A binder for this site on a STAS domain-containing protein has to handle mixed chemistry: exposed hydrophobic side chains lie among small serines, a pair of loop aspartates and an arginine. The starting design is a 67-residue minibinder that lays two helices across this surface. All structures here are computed, so read every effect on binding as a prediction, not a measurement.

Target sequence: MNNPVRTEDPSDPTPGVEAMATAPPIEFEIDEPAADAVVIRPIGDLDLLTAALLREALLPHVERSGHRVVLDLTGIGFLGSAGLSELVAANEAAAANGSTLLLVASTRAVLRPIEITGLSPLFRMFESTDAALADV

Starting binder: EEAEAAEEIRREIREFLELAEDELEYARRRAAAAGGGSEEERKIERQILPNFLYLFYIFIYIRRNRN

This is the structural model for those sequences.
């Protein structure tokens, strides 16, 4: 940081370079409440820059036959078209692998884009993770 | 009957287009906040369009198979 030519020194907190390389912040809280269930809670925005990270987070779980994959969208501040496309793809992948995608969607930021695009009938949607986990 | 169905579809398409405009505005604000100019805004807008075309195809497909 102190050297104008060296912004890549890992011992110097230069988040600008690495933050720009990894782009918008999105975090994943992952919990396994049962042997056949996972709860994945992304925190941030689902847009062009983060949709692939969601795909990577979901893929190992939707590929597990017999698994319930609860995607908790309550931490999402913006659900863009790239995020919507990923939800459709994840739902199709779950169906193809014999797993189940369960969406927790209760905020306007998430419900509005899903409803307006007419995607609601494709998804199993719940107001809470407790409701989604009880669906068995 | 057919007129009501056509009007409902038009309303849904208007809402779909409004959603697309909202995302384009979100993207413009994000690019402006990051210091990007109009060129960066247009680049991001062009990356959003294919996603909306895909979603529109799904939207039409679902309506054609609704019974």
């Amino acid at each position: 940081m102190n050297n104008p030519v060296r912004t890549e020194d890992p011992s110097d907190p230069t988040p600008g370079v690495e933050a720009m390389a990894t782009a918008p912040p999105i975090e994943f809280e992952i919990d396994e409440p049962a042997a056949d269930a996972v709860v994945i809670r992304p925190i941030g925005d689902l847009d062009l820059l983060t949709a692939a990270l969601l795909r990577e987070a979901l893929l190992p779980h939707v590929e597990r036959s017999g698994h319930r994959v609860v995607l908790d969208l309550t931490g999402i501040g913006f659900l863009g078209s790239a995020g919507l496309s990923e939800l459709v793809a994840a739902n199709e992948a779950a169906a193809a692998n014999g797993s189940t995608l369960l969406l927790v969607a209760s905020t306007r930021a998430v419900l509005r884009p899903i409803e307006i695009t007419g995607l609601s009938p494709l998804f199993r949607m719940f107001e809470s993770t407790d409701a989604a986990l009880a669906d068995v | 009957e057919e007129a009501e169905a056509a009007e409902e579809i038009r309303r849904e398409i208007r809402e779909f287009l409004e959603l697309a405009e909202d995302e384009l505005e979100y993207a413009r604000r994000r690019a402006a906040a990051a210091g990007g100019g109009s060129e960066e805004e247009r680049k991001i807008e062009r990356q959003i369009l294919p996603n909306f075309l895909y979603l529109f195809y799904i939207f039409i497909y679902i309506r054609r198979n609704r019974n």

Each round edits the parent sequence, meaning the best design so far. Edited positions always belong to the binder.

Round 1 makes L55I and I58V in the second helix. L55 rests against target S81 and L84, and I58 against V88. Relative to the parent sequence, the pair is predicted to be detrimental to binding, and it is dropped. I55 keeps target L84 but trades S81 for T117, while V58 meets L119 instead of V88. Binder Y54 and I62 gain contacts, but the rearranged surface probably fits less well.

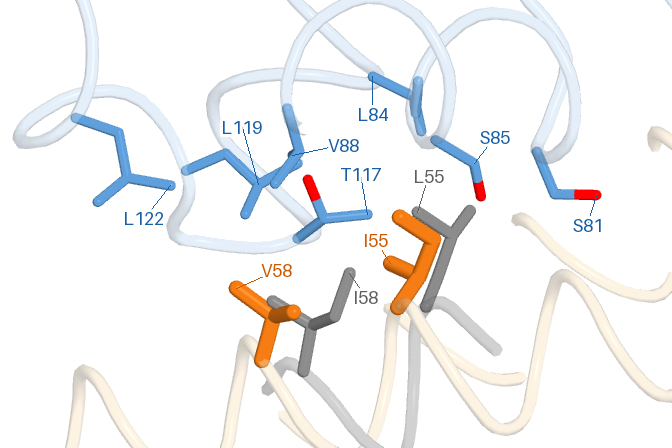
L55I and I58V, with old side chains gray, new ones orange, and target residues including S81, L84, V88, T117 and L119 blue. These views use one predicted model apiece and draw its polar contacts as dashes; the text counts only contacts that most of the models share.

Round 2 combines L19F, E23T and I58V. In the first helix, L19 touches target P113 and I116, while E23 lies against F78 and G80 and hydrogen-bonds to the backbone and side chain of S81. I58 meets target V88. Predicted affinity is far lower, and no reliable binding mode emerges. Threonine may be too short for glutamate's hydrogen bonds, though any of the edits could contribute.

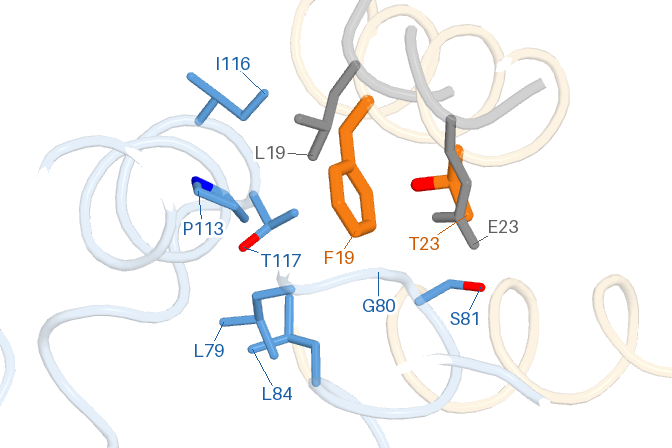
L19F and E23T near target G80, S81, P113 and I116.

Round 3 tries I9L and D22E in the first helix. I9 has no consistent target contact, and D22 forms a salt bridge with target R112. This pair tends to improve modelled binding, and both edits enter the parent sequence. L9 still lacks a steady partner and E22 keeps the bridge, so contacts don't explain the gain. Both new residues generally favor helices more, which may help.

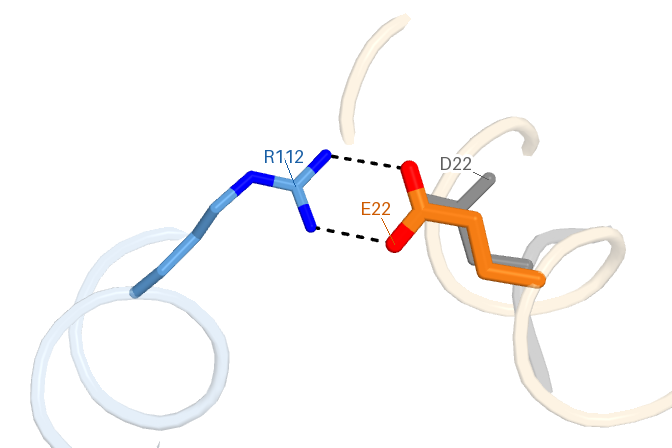
D22E beside target R112.

Round 4 makes E15A, shortening a first-helix residue that leans on target I116. The edit is expected to be roughly neutral for binding and is not kept. Alanine still reaches I116, suggesting that the carboxylate adds little.

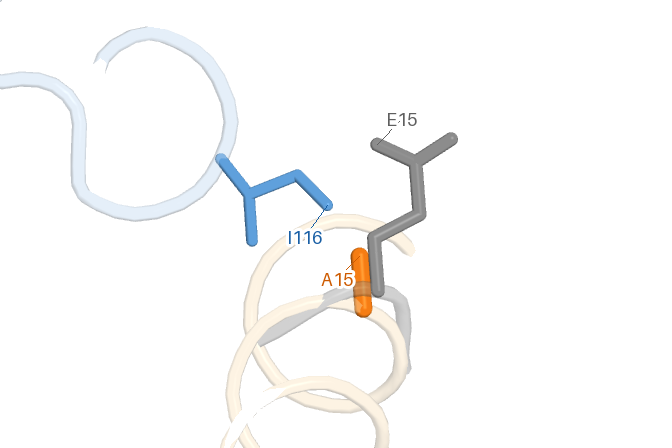
E15A beside target I116.

Round 5 brings together F16L, E22I and E23H. First-helix F16 touches target T117, E22 pairs with R112, and E23 bonds to S81. Computed affinity falls far below the parent's, and the binder cannot be placed with confidence. Losing both acidic contacts is a plausible cause, but the smaller residue at 16 could also matter.

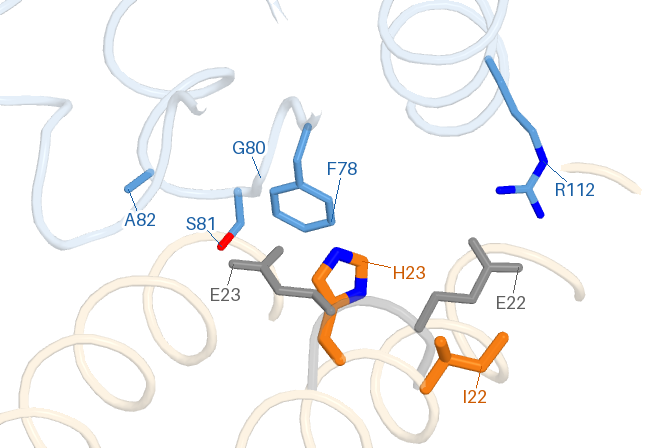
E23H and E22I overlaid on the parent's pose, near target F78, S81 and R112.

Round 6 tests F16N, E23L and Y54S. F16 and E23 meet target T117 and the S81 region respectively, and second-helix Y54 touches S85. The combination tends to worsen predicted binding severely, leaving the pose uncertain. It removes two aromatic rings and a hydrogen-bond acceptor at once, so the likely costs cannot be separated.

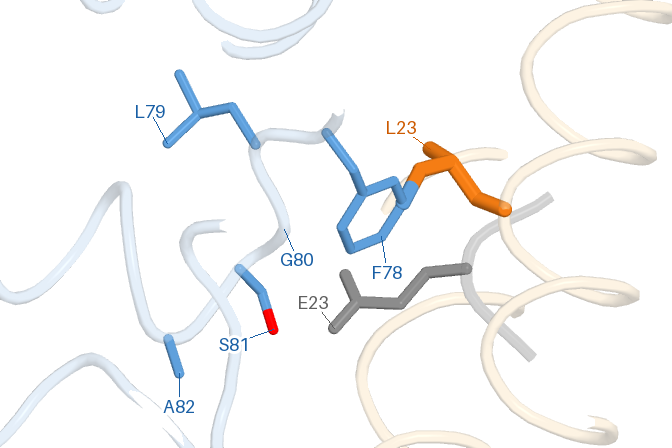
E23L near target F78, G80 and S81.

Round 7 pairs R30E with L55M. First-helix R30 makes a salt bridge to target D45, and L55 contacts S81 and L84. These edits are predicted to be strongly detrimental to binding. E30 puts a negative charge near D45, and M55 retains only S81. Repulsion and poorer hydrophobic contact may both contribute.

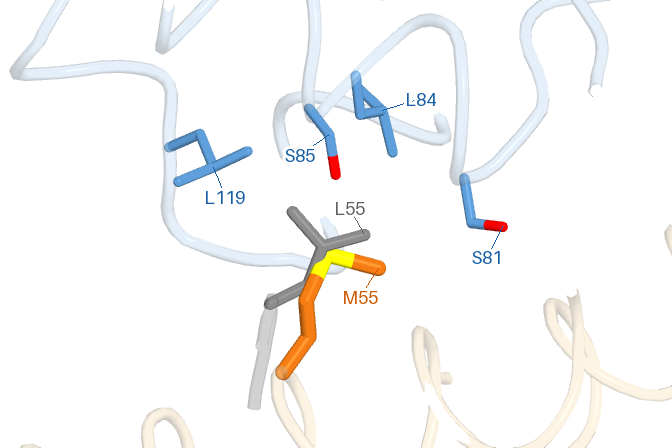
L55M among target S81, L84, S85 and L119.

Round 8 makes L19A and L55I, changing the leucines that cover target P113 and I116, and S81 and L84. The variant's modelled affinity is far lower, with no dependable pose. Alanine probably leaves a gap, although L55I may share the responsibility.

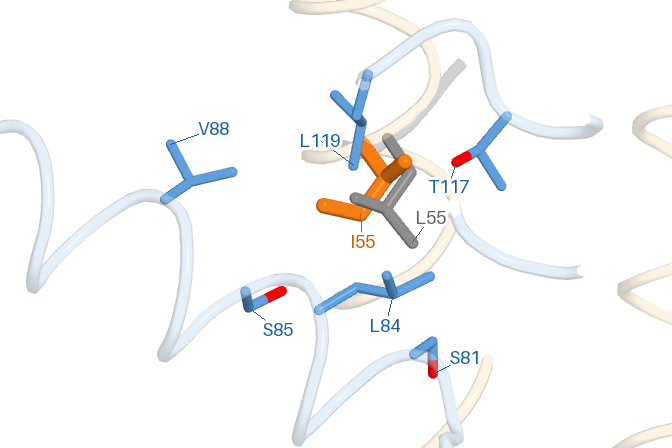
L55I near target S81, L84 and T117.

Round 9 is Y26H. This first-helix tyrosine hydrogen-bonds to target D45 and D47 and rests against F78. The edit tends to weaken predicted binding. Histidine touches D45 and F78 but hydrogen-bonds only to D47, perhaps because it is too short to engage both carboxylates well.

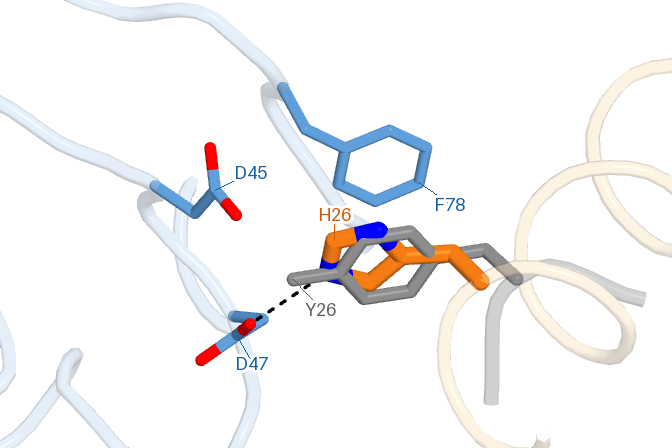
Y26H with target D45, D47 and F78.

Round 10 is R30L, replacing the arginine paired with target D45. Relative to the parent sequence, it is expected to hurt binding. Leucine finds target L49, but that hydrophobic contact apparently does not repay the lost salt bridge.

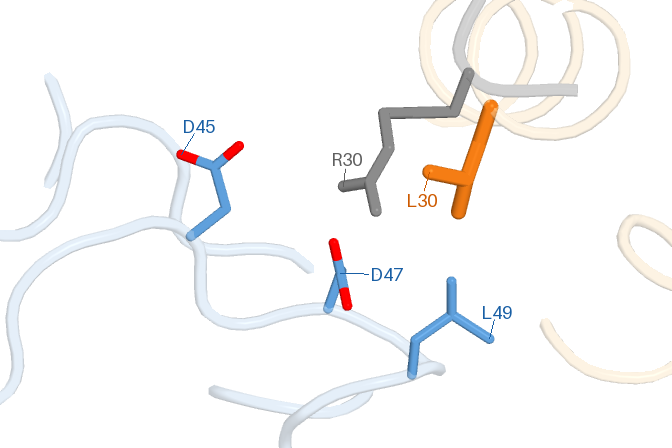
R30L with target D45, D47 and L49.

Round 11 tries E15I at the position touching target I116. Predicted affinity is lower than the parent's. I15 keeps that contact, and binder I44, N51 and F59 gain interactions, but binder L19 loses target P113. Since alanine was tolerated, the trouble is more likely the bulky, beta-branched shape than the missing charge.

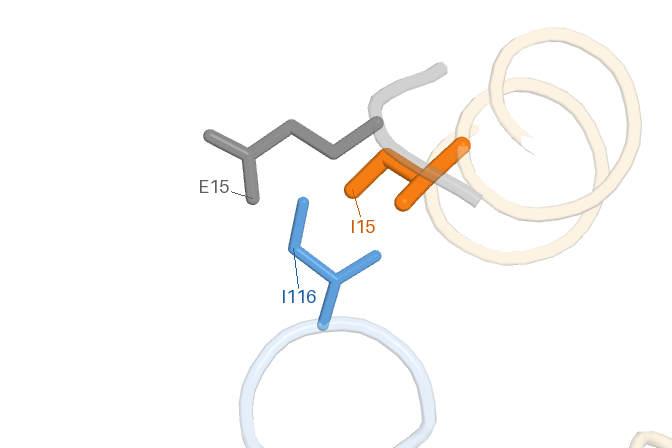
E15I beside target I116.

Round 12 combines E15Y and L55K, whose original residues touch target I116, and S81 and L84, respectively. The pair tends to worsen computed binding sharply, and the model settles on no clear arrangement. Burying lysine beside L84 would probably be costly, and tyrosine may crowd position 15.

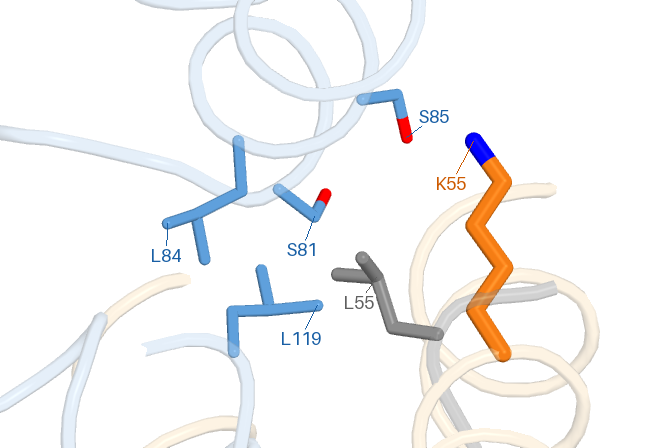
L55K overlaid on the parent's pose, near target S81, L84, S85 and L119.

Round 13 makes E23V and L55I. Both original residues contact target S81, with E23 supplying hydrogen bonds. The edits are predicted to be highly detrimental to binding, and no trustworthy pose results. Valine's side chain cannot make those bonds, a likely cost, though its effect is not isolated.

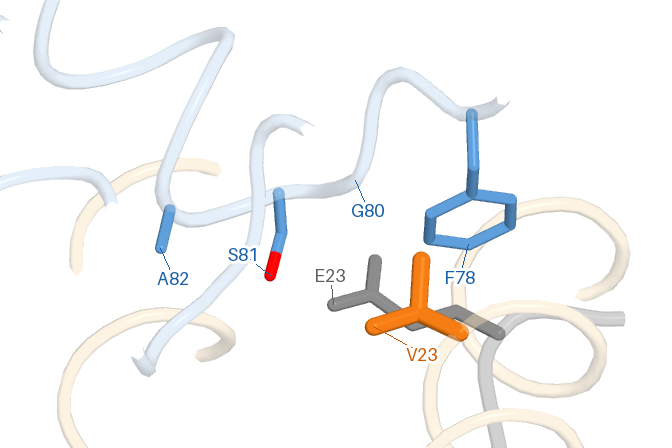
E23V with target F78, G80, S81 and A82.

Round 14 is F16V alone, replacing the ring that sits against target T117. Modelled affinity is far lower. Valine touches target I116 instead, and binder I58 loses V88, although binder N51 gains a hydrogen bond to S81. The large ring may help seat both helices on the target.

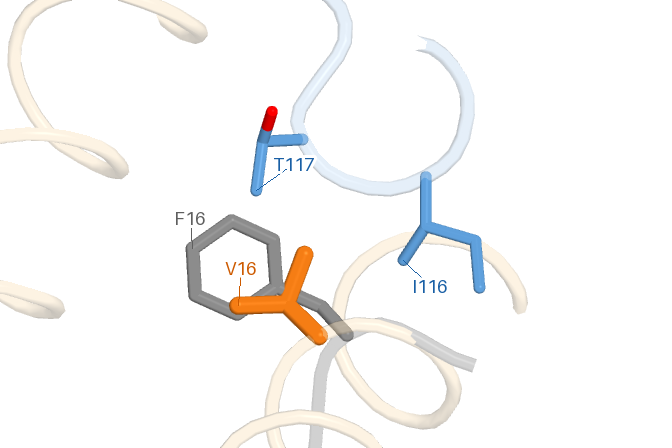
F16V with target I116 and T117.

Round 15 is Y26R, at the tyrosine that bonds to target D45 and D47 and touches F78. This edit tends to improve predicted binding and joins the parent sequence. Arginine forms salt bridges with both aspartates while staying against F78, and binder F59 and I62 pick up target T117 and L119. Its reach and positive charge probably suit the acidic pair better than tyrosine or histidine does.

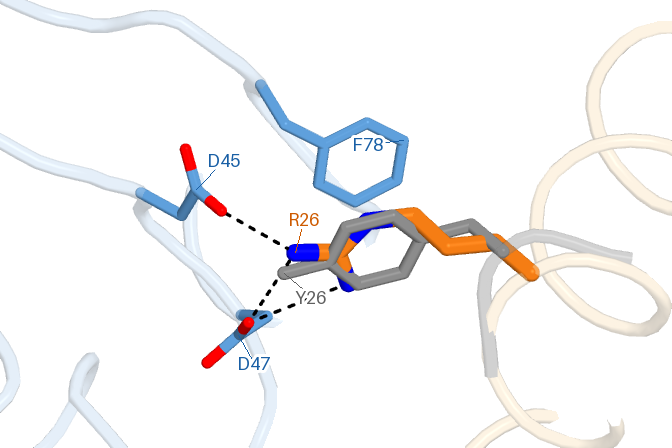
Y26R with target D45, D47 and F78.

Round 16 tests E22Y, R26Y and L55K. E22 pairs with target R112, R26 with D45 and D47, and L55 touches S81 and L84. The set is expected to be very detrimental to binding, and the binder's placement becomes unreliable. Lost salt bridges and a lysine in hydrophobic surroundings are both plausible causes.

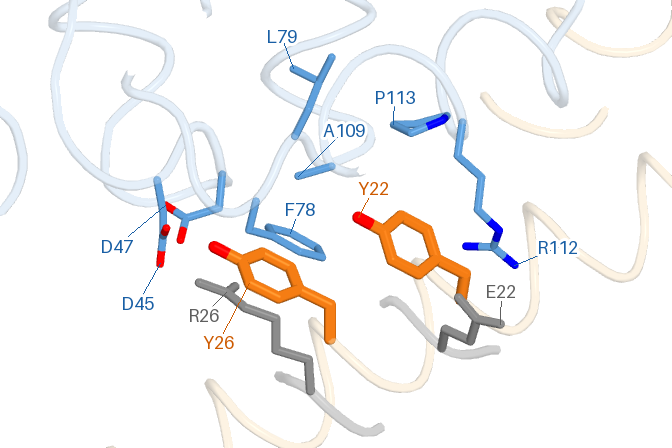
R26Y and E22Y overlaid on the parent's pose, near target D45, D47, F78 and R112.

Round 17 makes L19I and F59Y. L19 covers target P113 and I116, and second-helix F59 touches T117. Predicted affinity is far below the parent's, with no well-defined complex to explain why. Altered branching or an added hydroxyl might disturb a close fit.

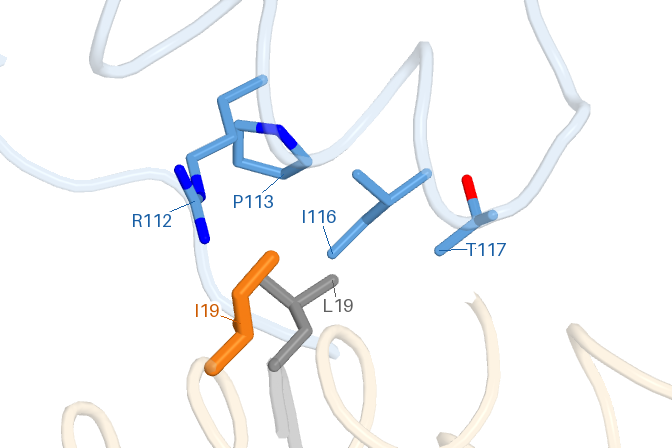
L19I with target R112, P113, I116 and T117.

Round 18 combines E1S, N51H and I62N. Terminal E1 has no steady target partner. In the second helix, N51 touches target S81, and I62 touches L119 and L122. Together the edits tend to improve computed binding, and all are kept. H51 lies against target S81, A82 and S85 and hydrogen-bonds to S85, N62 bonds to the backbone of G118, and S1 remains unengaged. Binder Y54 gains target V88, while I58 loses L119. The new hydrogen bonds may outweigh the lost hydrophobic contacts, but no single edit can be credited.

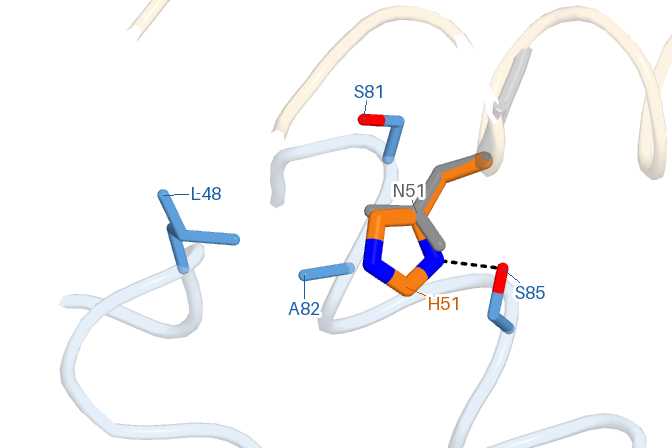
N51H with target L48, S81, A82 and S85.

The best design overall carries E1S, I9L, D22E, Y26R, N51H and I62N. It is predicted to bind far better than the start, with a confidently modelled interface.

Final binder: SEAEAAEELRREIREFLELAEEELERARRRAAAAGGGSEEERKIERQILPHFLYLFYIFIYNRRNRN

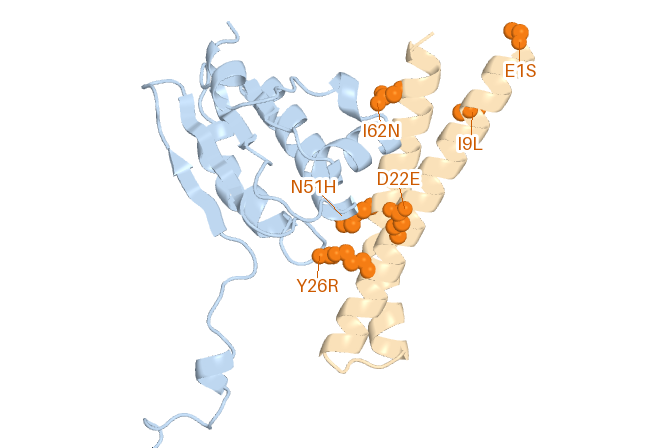
The final complex, with the target pale blue, the binder pale orange, and side chains that differ from the start as orange spheres.

For this target, the predictions favor matched charges along the binder's first helix: arginine at 26 for target D45 and D47, arginine retained at 30, and an acid at 22 facing target R112. They also favor phenylalanine at 16 against target T117. Glutamate at 23 for target S81, and leucines at 19 and 55 for the nearby hydrophobic residues, look worth preserving, although they were only changed alongside other positions.

On the second helix, the favored design holds Y54 and I58 against target V88, flanked by hydrogen-bonding H51 and N62 for target S85 and G118. Position 15 tolerates alanine. The predictions argue against isoleucine there, valine at 16, histidine at 26, removing or reversing the charge at 30, and assuming that similar hydrophobic side chains are interchangeable.